# Side-chain choices for a minibinder against Pseudomonas Ivy

This site on Ivy, the Pseudomonas inhibitor of vertebrate lysozyme, is built mostly from loops, with a few residues contributed by strands. Exposed backbone and polar side chains lie among prolines, cysteines and a phenylalanine. A binder has to cover the nonpolar surfaces while giving the polar groups something in return for the water they lose.

Target sequence: MRIHAIAAALLLGGALAAQAADRDAHLHPGELLSSDAGYRAAWQELVQEEQRLPDWLMNLSGPSTPMQAVESASDRFLVGQLCEAHNCFNQRLYLAFDWDKDNAYALYVQVPENLPEDRAPSEHASLRWLGEPDEEVRRLLEEQLRKDPNWF

Starting sequence of the 94-residue minibinder: MTEEERFDREVREGTREIVEAMAASPVIDDATRAEVRALIAAEDFAAAADRLKEAGKDDPEFIRKFQDGFAYLFRTVKMTPAQRRELKEYIDTL

Backbone model:
């Protein structure tokens, strides 16, 4: 709810930063695919080159937050996250598009069901990199994952 | 503050924010919105959520946004495995 920063950006008069950060940053992952052929093409290319992906992931269908524009050393990225409906702790996706929409990247996180109380997700989850992200993009997506207070 | 008290407070405050935002949705008619806002004012956020779920149950986009709020809450509040299981069971009814 308070993650909708559009009004805050307007109030701060941060037109330079807000203009650079606001393109598509209000859309959820699934809305990107229907709204823009560039995101759709980049995502479809990622999906076509991967195997054994669940339908919710391939369609970016599920509970999510709005995308965020993130500045990085080499580029600006549009970054977001979603999960499988009714299974958000165990099936999660962190994704990024580069700013020119040429490429998509993702981190698919699978936490075992029935994990005992003394076992941290970080020590038992399966992490699967999609779209062959380089070190910079991997760090970007890992940063999003580490914000989860339940990860460690 | 105890960890249980912190958990209860954070979930309660997050739920208030979710139901306030969803009450403003154009999917909700004015009579229902007033009813939900009265429940929120009475700090009965669970009843507000239940009323909103029933009011918007036939609108997939409304239900998805409702689930988005709880999924975000679920990922931002520290919880024990027992608390996580209980909250997941609640979210599964949405």
């Amino acid at each position: 709810m308070r993650i909708h920063a559009i009004a805050a950006a307007l109030l701060l008069g941060g037109a330079l930063a807000a203009q650079a950060a606001d393109r598509d940053a209000h859309l959820h992952p699934g809305e990107l695919l229907s709204s823009d052929a560039g995101y759709r093409a980049a995502w479809q290319e990622l999906v076509q080159e991967e195997q054994r992906l669940p339908d919710w992931l391939m369609n970016l269908s599920g509970p999510s937050t709005p995308m965020q524009a993130v500045e990085s050393a080499s580029d600006r990225f549009l970054v977001g996250q979603l999960c499988e409906a009714h299974n958000c702790f165990n099936q999660r996706l962190y994704l990024a598009f580069d700013w020119d929409k040429d490429n998509a990247y993702a981190l698919y996180v699978q936490v075992p069901e029935n994990l005992p109380e003394d076992r941290a997700p970080s020590e038992h989850a399966s992490l699967r990199w999609l779209g062959e992200p380089d070190e910079e993009v991997r760090r970007l997506l890992e940063e999003q994952l580490r914000k989860d207070p339940n990860w460690f | 503050m105890t960890e249980e008290e912190r958990f209860d407070r954070e979930v309660r405050e997050g739920t208030r924010e979710i139901v306030e935002a969803m009450a403003a949705s154009p999917v909700i008619d004015d009579a229902t919105r007033a009813e939900v806002r009265a429940l929120i004012a009475a700090e009965d956020f669970a009843a507000a959520a239940d009323r909103l779920k029933e009011a918007g149950k036939d609108d997939p986009e409304f239900i998805r946004k409702f689930q988005d709020g709880f999924a975000y809450l679920f990922r931002t509040v520290k919880m024990t495995p027992a608390q996580r299981r209980e909250l997941k069971e609640y979210i599964d009814t949405l």

All structures and changes in binding described here are computed predictions, not measurements. Each trial mutates the parent sequence, meaning the best design up to that point, and is compared with it.

## Trial 1: Lys78Glu

Binder Lys78, in the loop between helices 4 and 5, lies against target Pro149 and hydrogen-bonds to its backbone. With glutamate in its place, predicted binding is reduced. The variant cannot be placed reliably on the target, so its contacts are unknown. One possibility is that a negative charge sits poorly near the backbone carbonyl of Pro149.

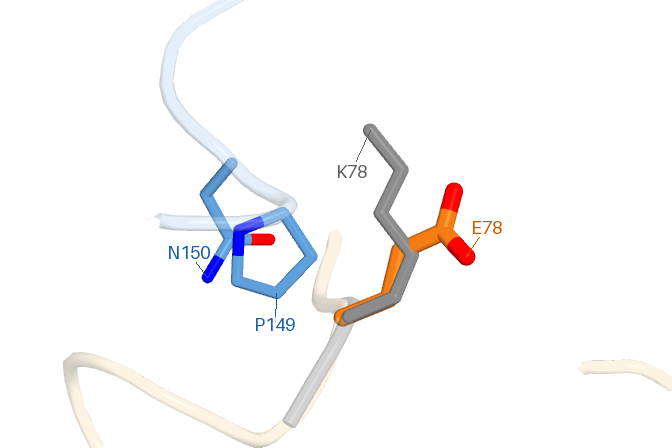
Lys78Glu beside target Pro149 and Asn150, with the old side chain in gray, the new one in orange and target residues in blue. Dashes in these pictures mark polar contacts in a single prediction; the text counts only contacts that most of the models share.

## Trial 2: Lys78Asp

The same lysine, still bonded to target Pro149 in the parent sequence, becomes aspartate. The modelled interaction gets weaker, and again no trustworthy binding geometry emerges. The agreement between acids of different lengths suggests that charge matters more than reach. Lys78 stays.

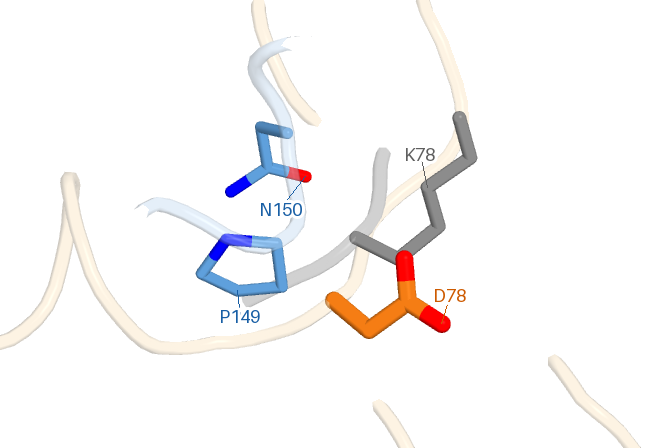
Lys78Asp beside target Pro149 and Asn150.

## Trial 3: Arg75Met

Arg75, on binder helix 4, touches and hydrogen-bonds to the target strand residue Gln81. Replacing it with methionine is predicted to be advantageous. The binder shifts, and Met75 meets target Gln81, Leu82, Cys83 and Arg92, while binder Lys78 loses its hydrogen bond to Pro149. A flexible, neutral side chain probably suits this partly nonpolar patch better than a positive charge close to Arg92. Met75 enters the parent sequence.

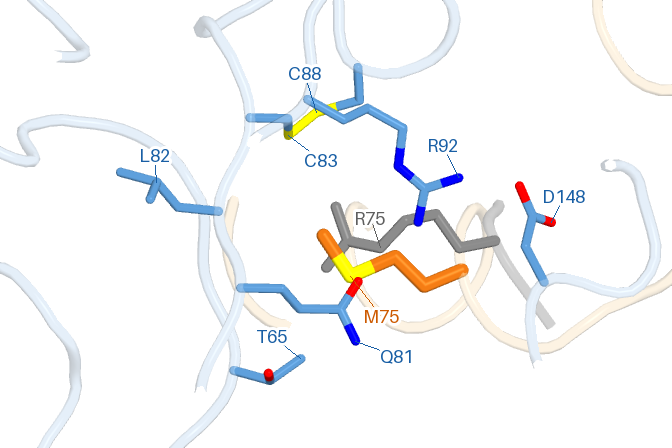
Arg75Met with nearby target residues, including Gln81, Leu82, Cys83 and Arg92.

## Trial 4: Ala71Asp

Ala71, a turn earlier on helix 4, rests against target Pro63. With aspartate here, predicted binding is greatly improved. Asp71 keeps the Pro63 contact, reaches target Cys88 and hydrogen-bonds to the backbone of target His86. As the binder repositions, its Tyr72 gains contact with target Ser64 and Gln81, hydrogen-bonding to the latter, and its Met75 leaves Leu82. The carboxylate probably anchors the target loop by accepting a bond from a backbone NH, although the changes around it may also contribute. Asp71 is carried forward.

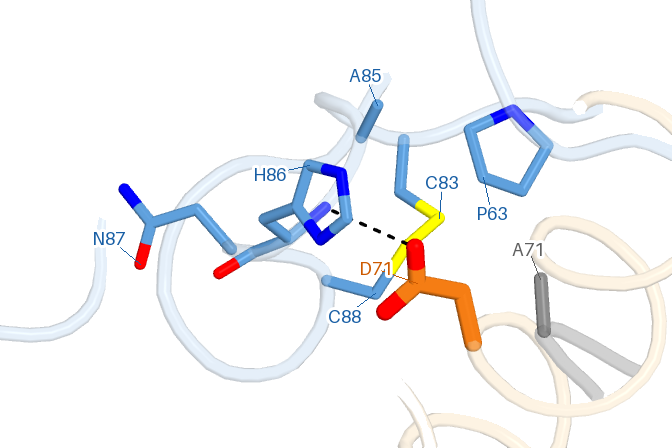
Ala71Asp among target Pro63, Cys83 and the loop from Ala85 to Cys88.

## Trial 5: Lys78His

Binder Lys78, which now leans on target Pro149 without a hydrogen bond, is changed to histidine. Predicted binding is essentially unchanged. His78 makes the same contact, which suggests that a full positive charge is unnecessary here. The parent sequence keeps lysine.

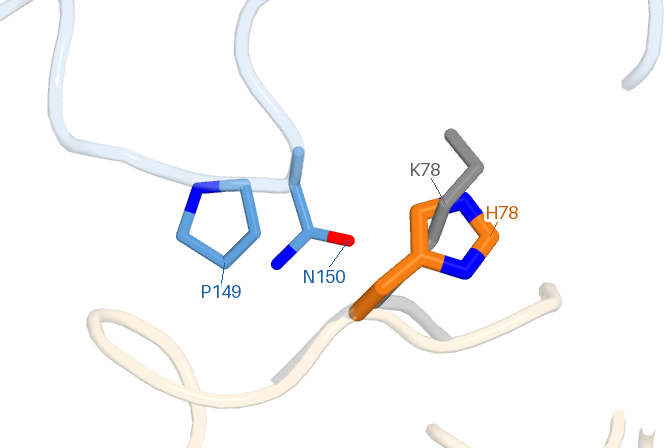
Lys78His next to target Pro149 and Asn150.

## Trial 6: Arg84Met

Arg84, on binder helix 5, lies against target Phe89. Mutation to methionine is predicted to be damaging. Met84 still touches the ring, but the binder sits differently. Arginine may offer something beyond nonpolar contact, such as attraction between its positive charge and the aromatic face, and it is retained.

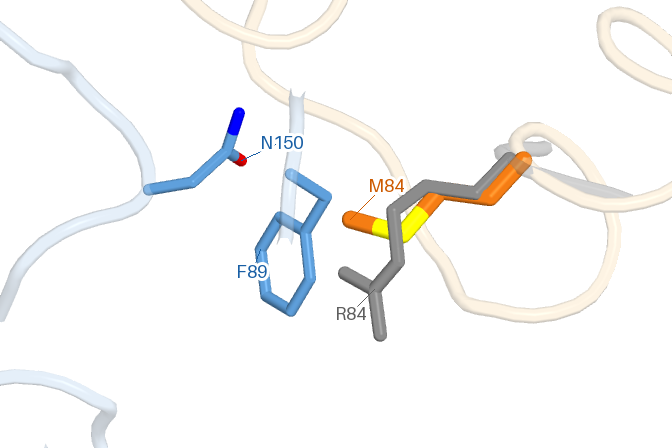
Arg84Met near target Phe89 and Asn150, with the old binder superimposed on the new pose.

## Trial 7: Val77Leu

Val77, in the binder loop, hydrogen-bonds through its backbone to target Asn150. When it becomes leucine, the modelled interaction gets much weaker. That bond survives, but binder Phe74 loses its own backbone bond to Asn150, and binder Tyr72 parts from target Gln81. Met75 regains contact with target Leu82. The longer, differently branched side chain may disturb how the end of helix 4 is seated. Valine stays.

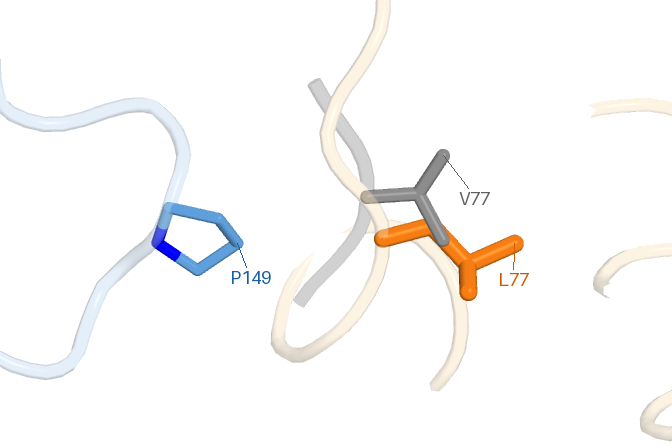
Val77Leu shown with target Pro149.

## Trial 8: Asp68Leu

Leucine replaces Asp68 on helix 4, which in the parent sequence contacts target Pro63. Predicted binding is sharply reduced. Leu68 touches target Gly62 as well as Pro63. Elsewhere, binder Tyr72 fits less closely against target Gln81, and Met75 exchanges target Tyr94 for Leu82. These small changes do not readily explain so large a loss, though this position may need a polar side chain. The mutation is dropped.

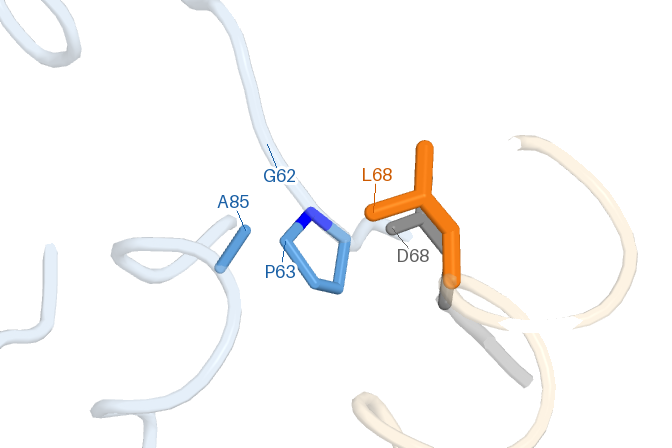
Asp68Leu beside target Gly62, Pro63 and Ala85.

## Trial 9: Arg84Glu

This mutation reverses the charge of binder Arg84, the neighbour of target Phe89. It is predicted to be severely damaging. Glu84 still meets Phe89, so the contacts alone give no explanation. The order of positive arginine, neutral methionine and negative glutamate points to an electrostatic preference, plausibly involving the electron-rich face of the ring. Arg84 remains.

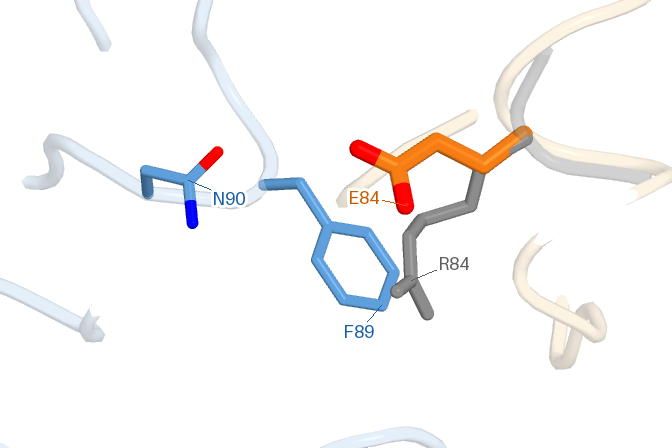
Arg84Glu near target Phe89 and Asn90.

## Trial 10: Lys78Gln

Glutamine takes the place of binder Lys78 alongside target Pro149. The change is predicted to be tolerated, with no clear gain or loss. Gln78 preserves the proline contact, so a neutral polar side chain appears sufficient, as with histidine. The parent sequence is left as it is.

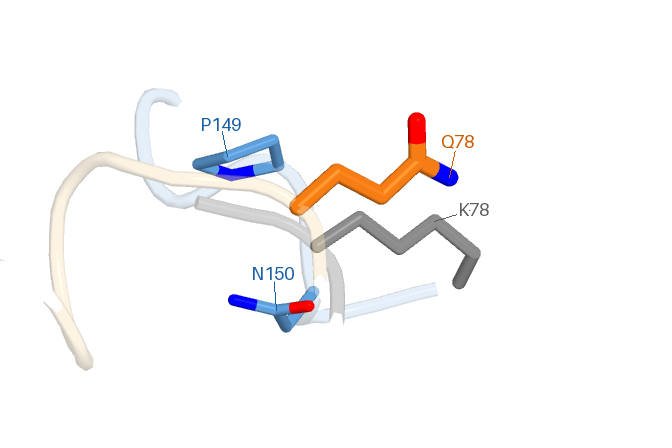
Lys78Gln alongside target Pro149 and Asn150.

## Trial 11: Tyr72Gln

Tyr72, on helix 4, spans target Pro63, Ser64, Thr65 and Gln81, and hydrogen-bonds to Gln81. On mutation to glutamine, the modelled interaction gets stronger. Gln72 touches only Pro63 and Ser64, but hydrogen-bonds to the Ser64 backbone. Binder Asp92 also gains a hydrogen bond to target His86, while Met75 loses contact with target Tyr94. A smaller side chain that pairs with exposed backbone may suit this loop better than a broad ring does. Gln72 joins the parent sequence.

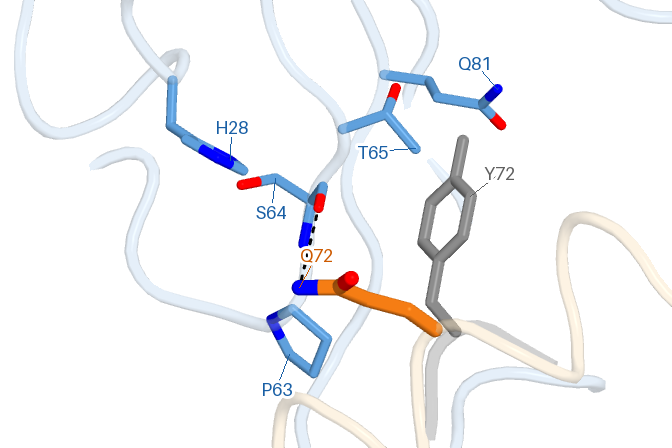
Tyr72Gln with target His28, Pro63, Ser64, Thr65 and Gln81.

## Trial 12: Ile91Glu

Ile91, on binder helix 5, only grazes target His86. With glutamate there, predicted binding is greatly reduced. Glu91 makes fuller contact with His86 and the binder moves. Its Gln67 and Asp71 lose their hydrogen bonds to that histidine, and Asp68 leaves target Pro63. A new contact from Gln72 to target Thr65 and a bond from the Met75 backbone to target Arg92 do not compensate. The added acid probably disrupts the arrangement around His86, and isoleucine is kept.

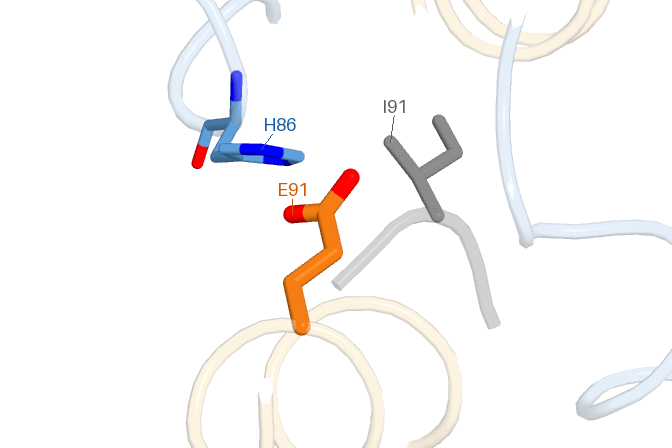
Ile91Glu at target His86, with the old binder superimposed on the new pose.

## Trial 13: Phe74Trp

Phe74, on helix 4, sits against target Cys88 and Phe89, with its backbone bonded to target Asn150. Enlarging it to tryptophan is predicted to be highly damaging. Trp74 retains these contacts and adds a backbone hydrogen bond to target Arg92, while binder Gln67 loses its bond to target His86. The size of the penalty is not obvious from the contacts, but the larger ring may strain the fit. Phe74 is retained.

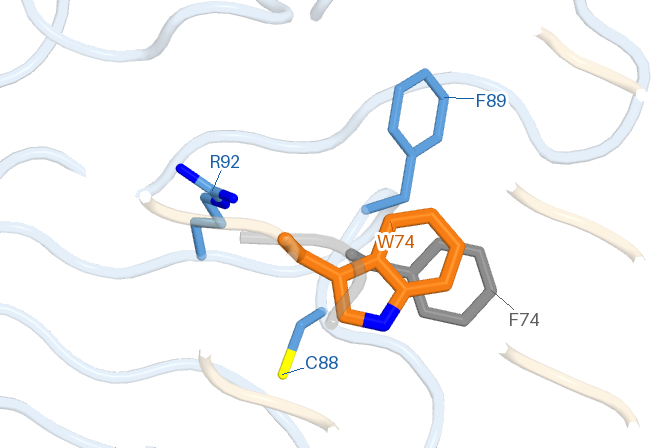
Phe74Trp among target Cys88, Phe89 and Arg92.

## Trial 14: Met75Arg

Binder Met75, now touching target Ser64, Gln81 and Cys83, is returned to the starting arginine. The modelled interaction gets far weaker. Arg75 hydrogen-bonds to Gln81 and contacts target Leu82, Cys83 and Arg92. However, binder Gln67 and Asp92 lose their bonds to target His86, and the salt bridge from binder Arg85 to target Glu117 disappears. Accommodating a bulky cation beside Arg92 seems to carry a cost across the interface, consistent with trial 3. Methionine stays.

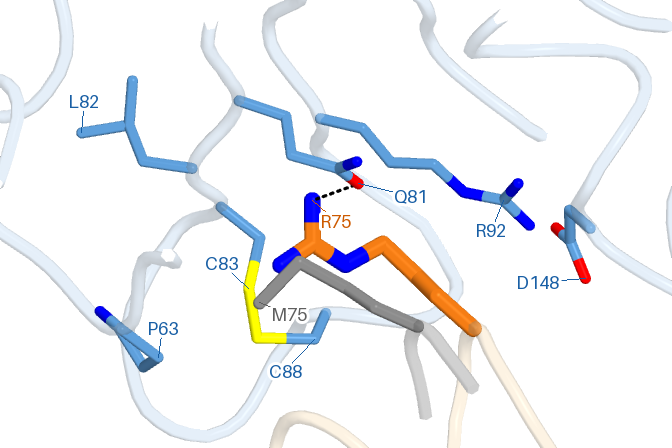
Met75Arg with surrounding target residues, including Gln81, Leu82, Cys83 and Arg92.

## Trial 15: Lys78His

Histidine again replaces binder Lys78 at target Pro149, this time in a parent sequence carrying Gln72. Predicted binding stays about the same. His78 holds the proline contact, so the tolerance seen in trial 5 appears independent of the change at position 72. The mutation is not carried forward.

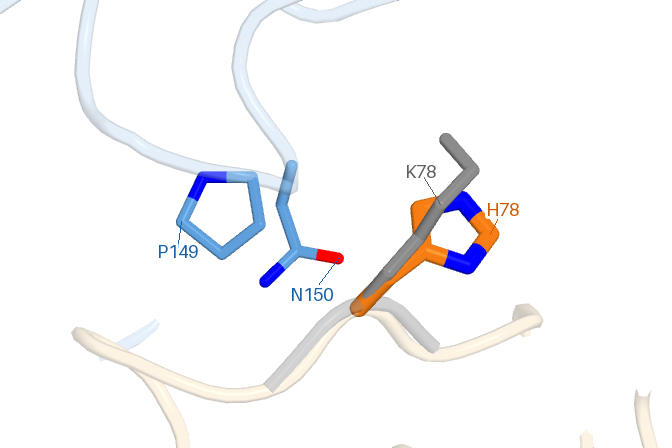
Lys78His shown with target Pro149 and Asn150.

## Trial 16: Lys78Met

The lysine resting on target Pro149 becomes methionine, which is similarly long but nonpolar. Predicted binding is reduced. Met78 only brushes target Pro149 and Asn150, and binder Arg85 loses its salt bridge to target Glu117. Since glutamine and histidine are tolerated, loss of charge is an unlikely cause on its own. All the variants here fit a preference for a polar, non-acidic side chain, and lysine remains.

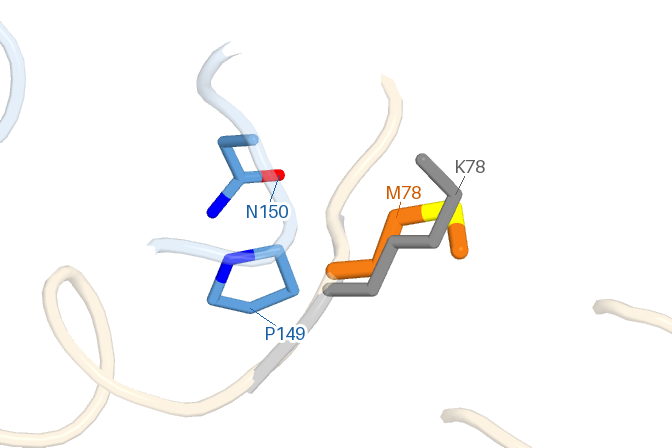
Lys78Met near target Pro149 and Asn150.

## Trial 17: Asp71Lys

Binder Asp71 contacts target Pro63 and Cys88 and hydrogen-bonds to the His86 backbone. Switching it to lysine is predicted to be very damaging. No dependable arrangement of the complex results, so the explanation is tentative. Lysine is longer, and its charged amine cannot accept the hydrogen bond that aspartate appears to take from the loop. Asp71 is kept.

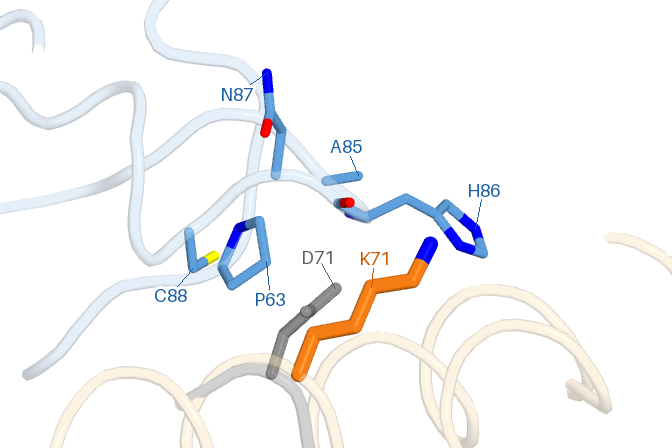
Asp71Lys near target Pro63 and Ala85 to Cys88, with the variant superimposed on the earlier design's pose.

## The resulting design

The best design overall combines Arg75Met, Ala71Asp and Tyr72Gln. Its predicted binding is greatly improved over the start, and its interface is modelled with confidence.

Final sequence: MTEEERFDREVREGTREIVEAMAASPVIDDATRAEVRALIAAEDFAAAADRLKEAGKDDPEFIRKFQDGFDQLFMTVKMTPAQRRELKEYIDTL

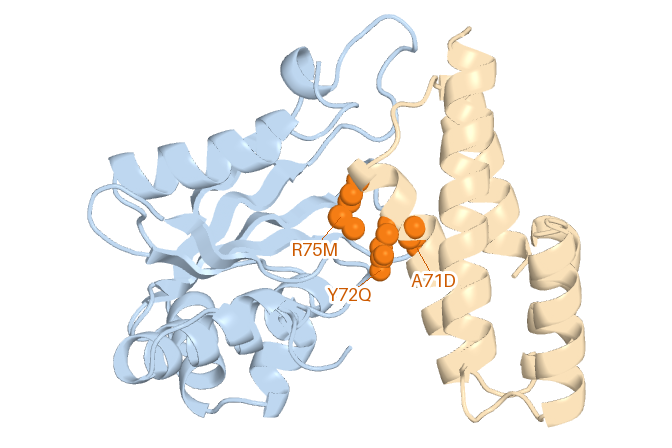
The final complex, with the target in pale blue, the binder in pale orange and side chains that differ from the start as orange spheres.

## What this target wants from a binder

The predictions favor a helix 4 that pairs polar side chains with the target's loop backbone: aspartate at binder position 71 for target His86, and glutamine at 72 for target Ser64. Beside these, they favor nonpolar side chains of moderate size, with phenylalanine at 74 against target Cys88 and Phe89, and methionine at 75 against target Gln81 and Cys83.

In the model, target His86 also hydrogen-bonds with binder Gln67, Lys88 and Asp92, while target Asn150 engages the binder backbone at 74, 77 and 79. Binder Pro81 and Arg85 meet target Glu117. Most of these positions are not varied directly, but lost bonds to these target residues often accompany weaker predicted binding. Valine is preferred at binder position 77 and arginine at 84, while 78 accepts lysine, histidine or glutamine.

The predictions disfavor acids at binder positions 78, 84 and 91, lysine at 71 and arginine at 75. They also argue against leucine at 68, methionine at 78 or 84, and extra bulk at 74 or 77, even where the new side chain keeps or extends its own contacts.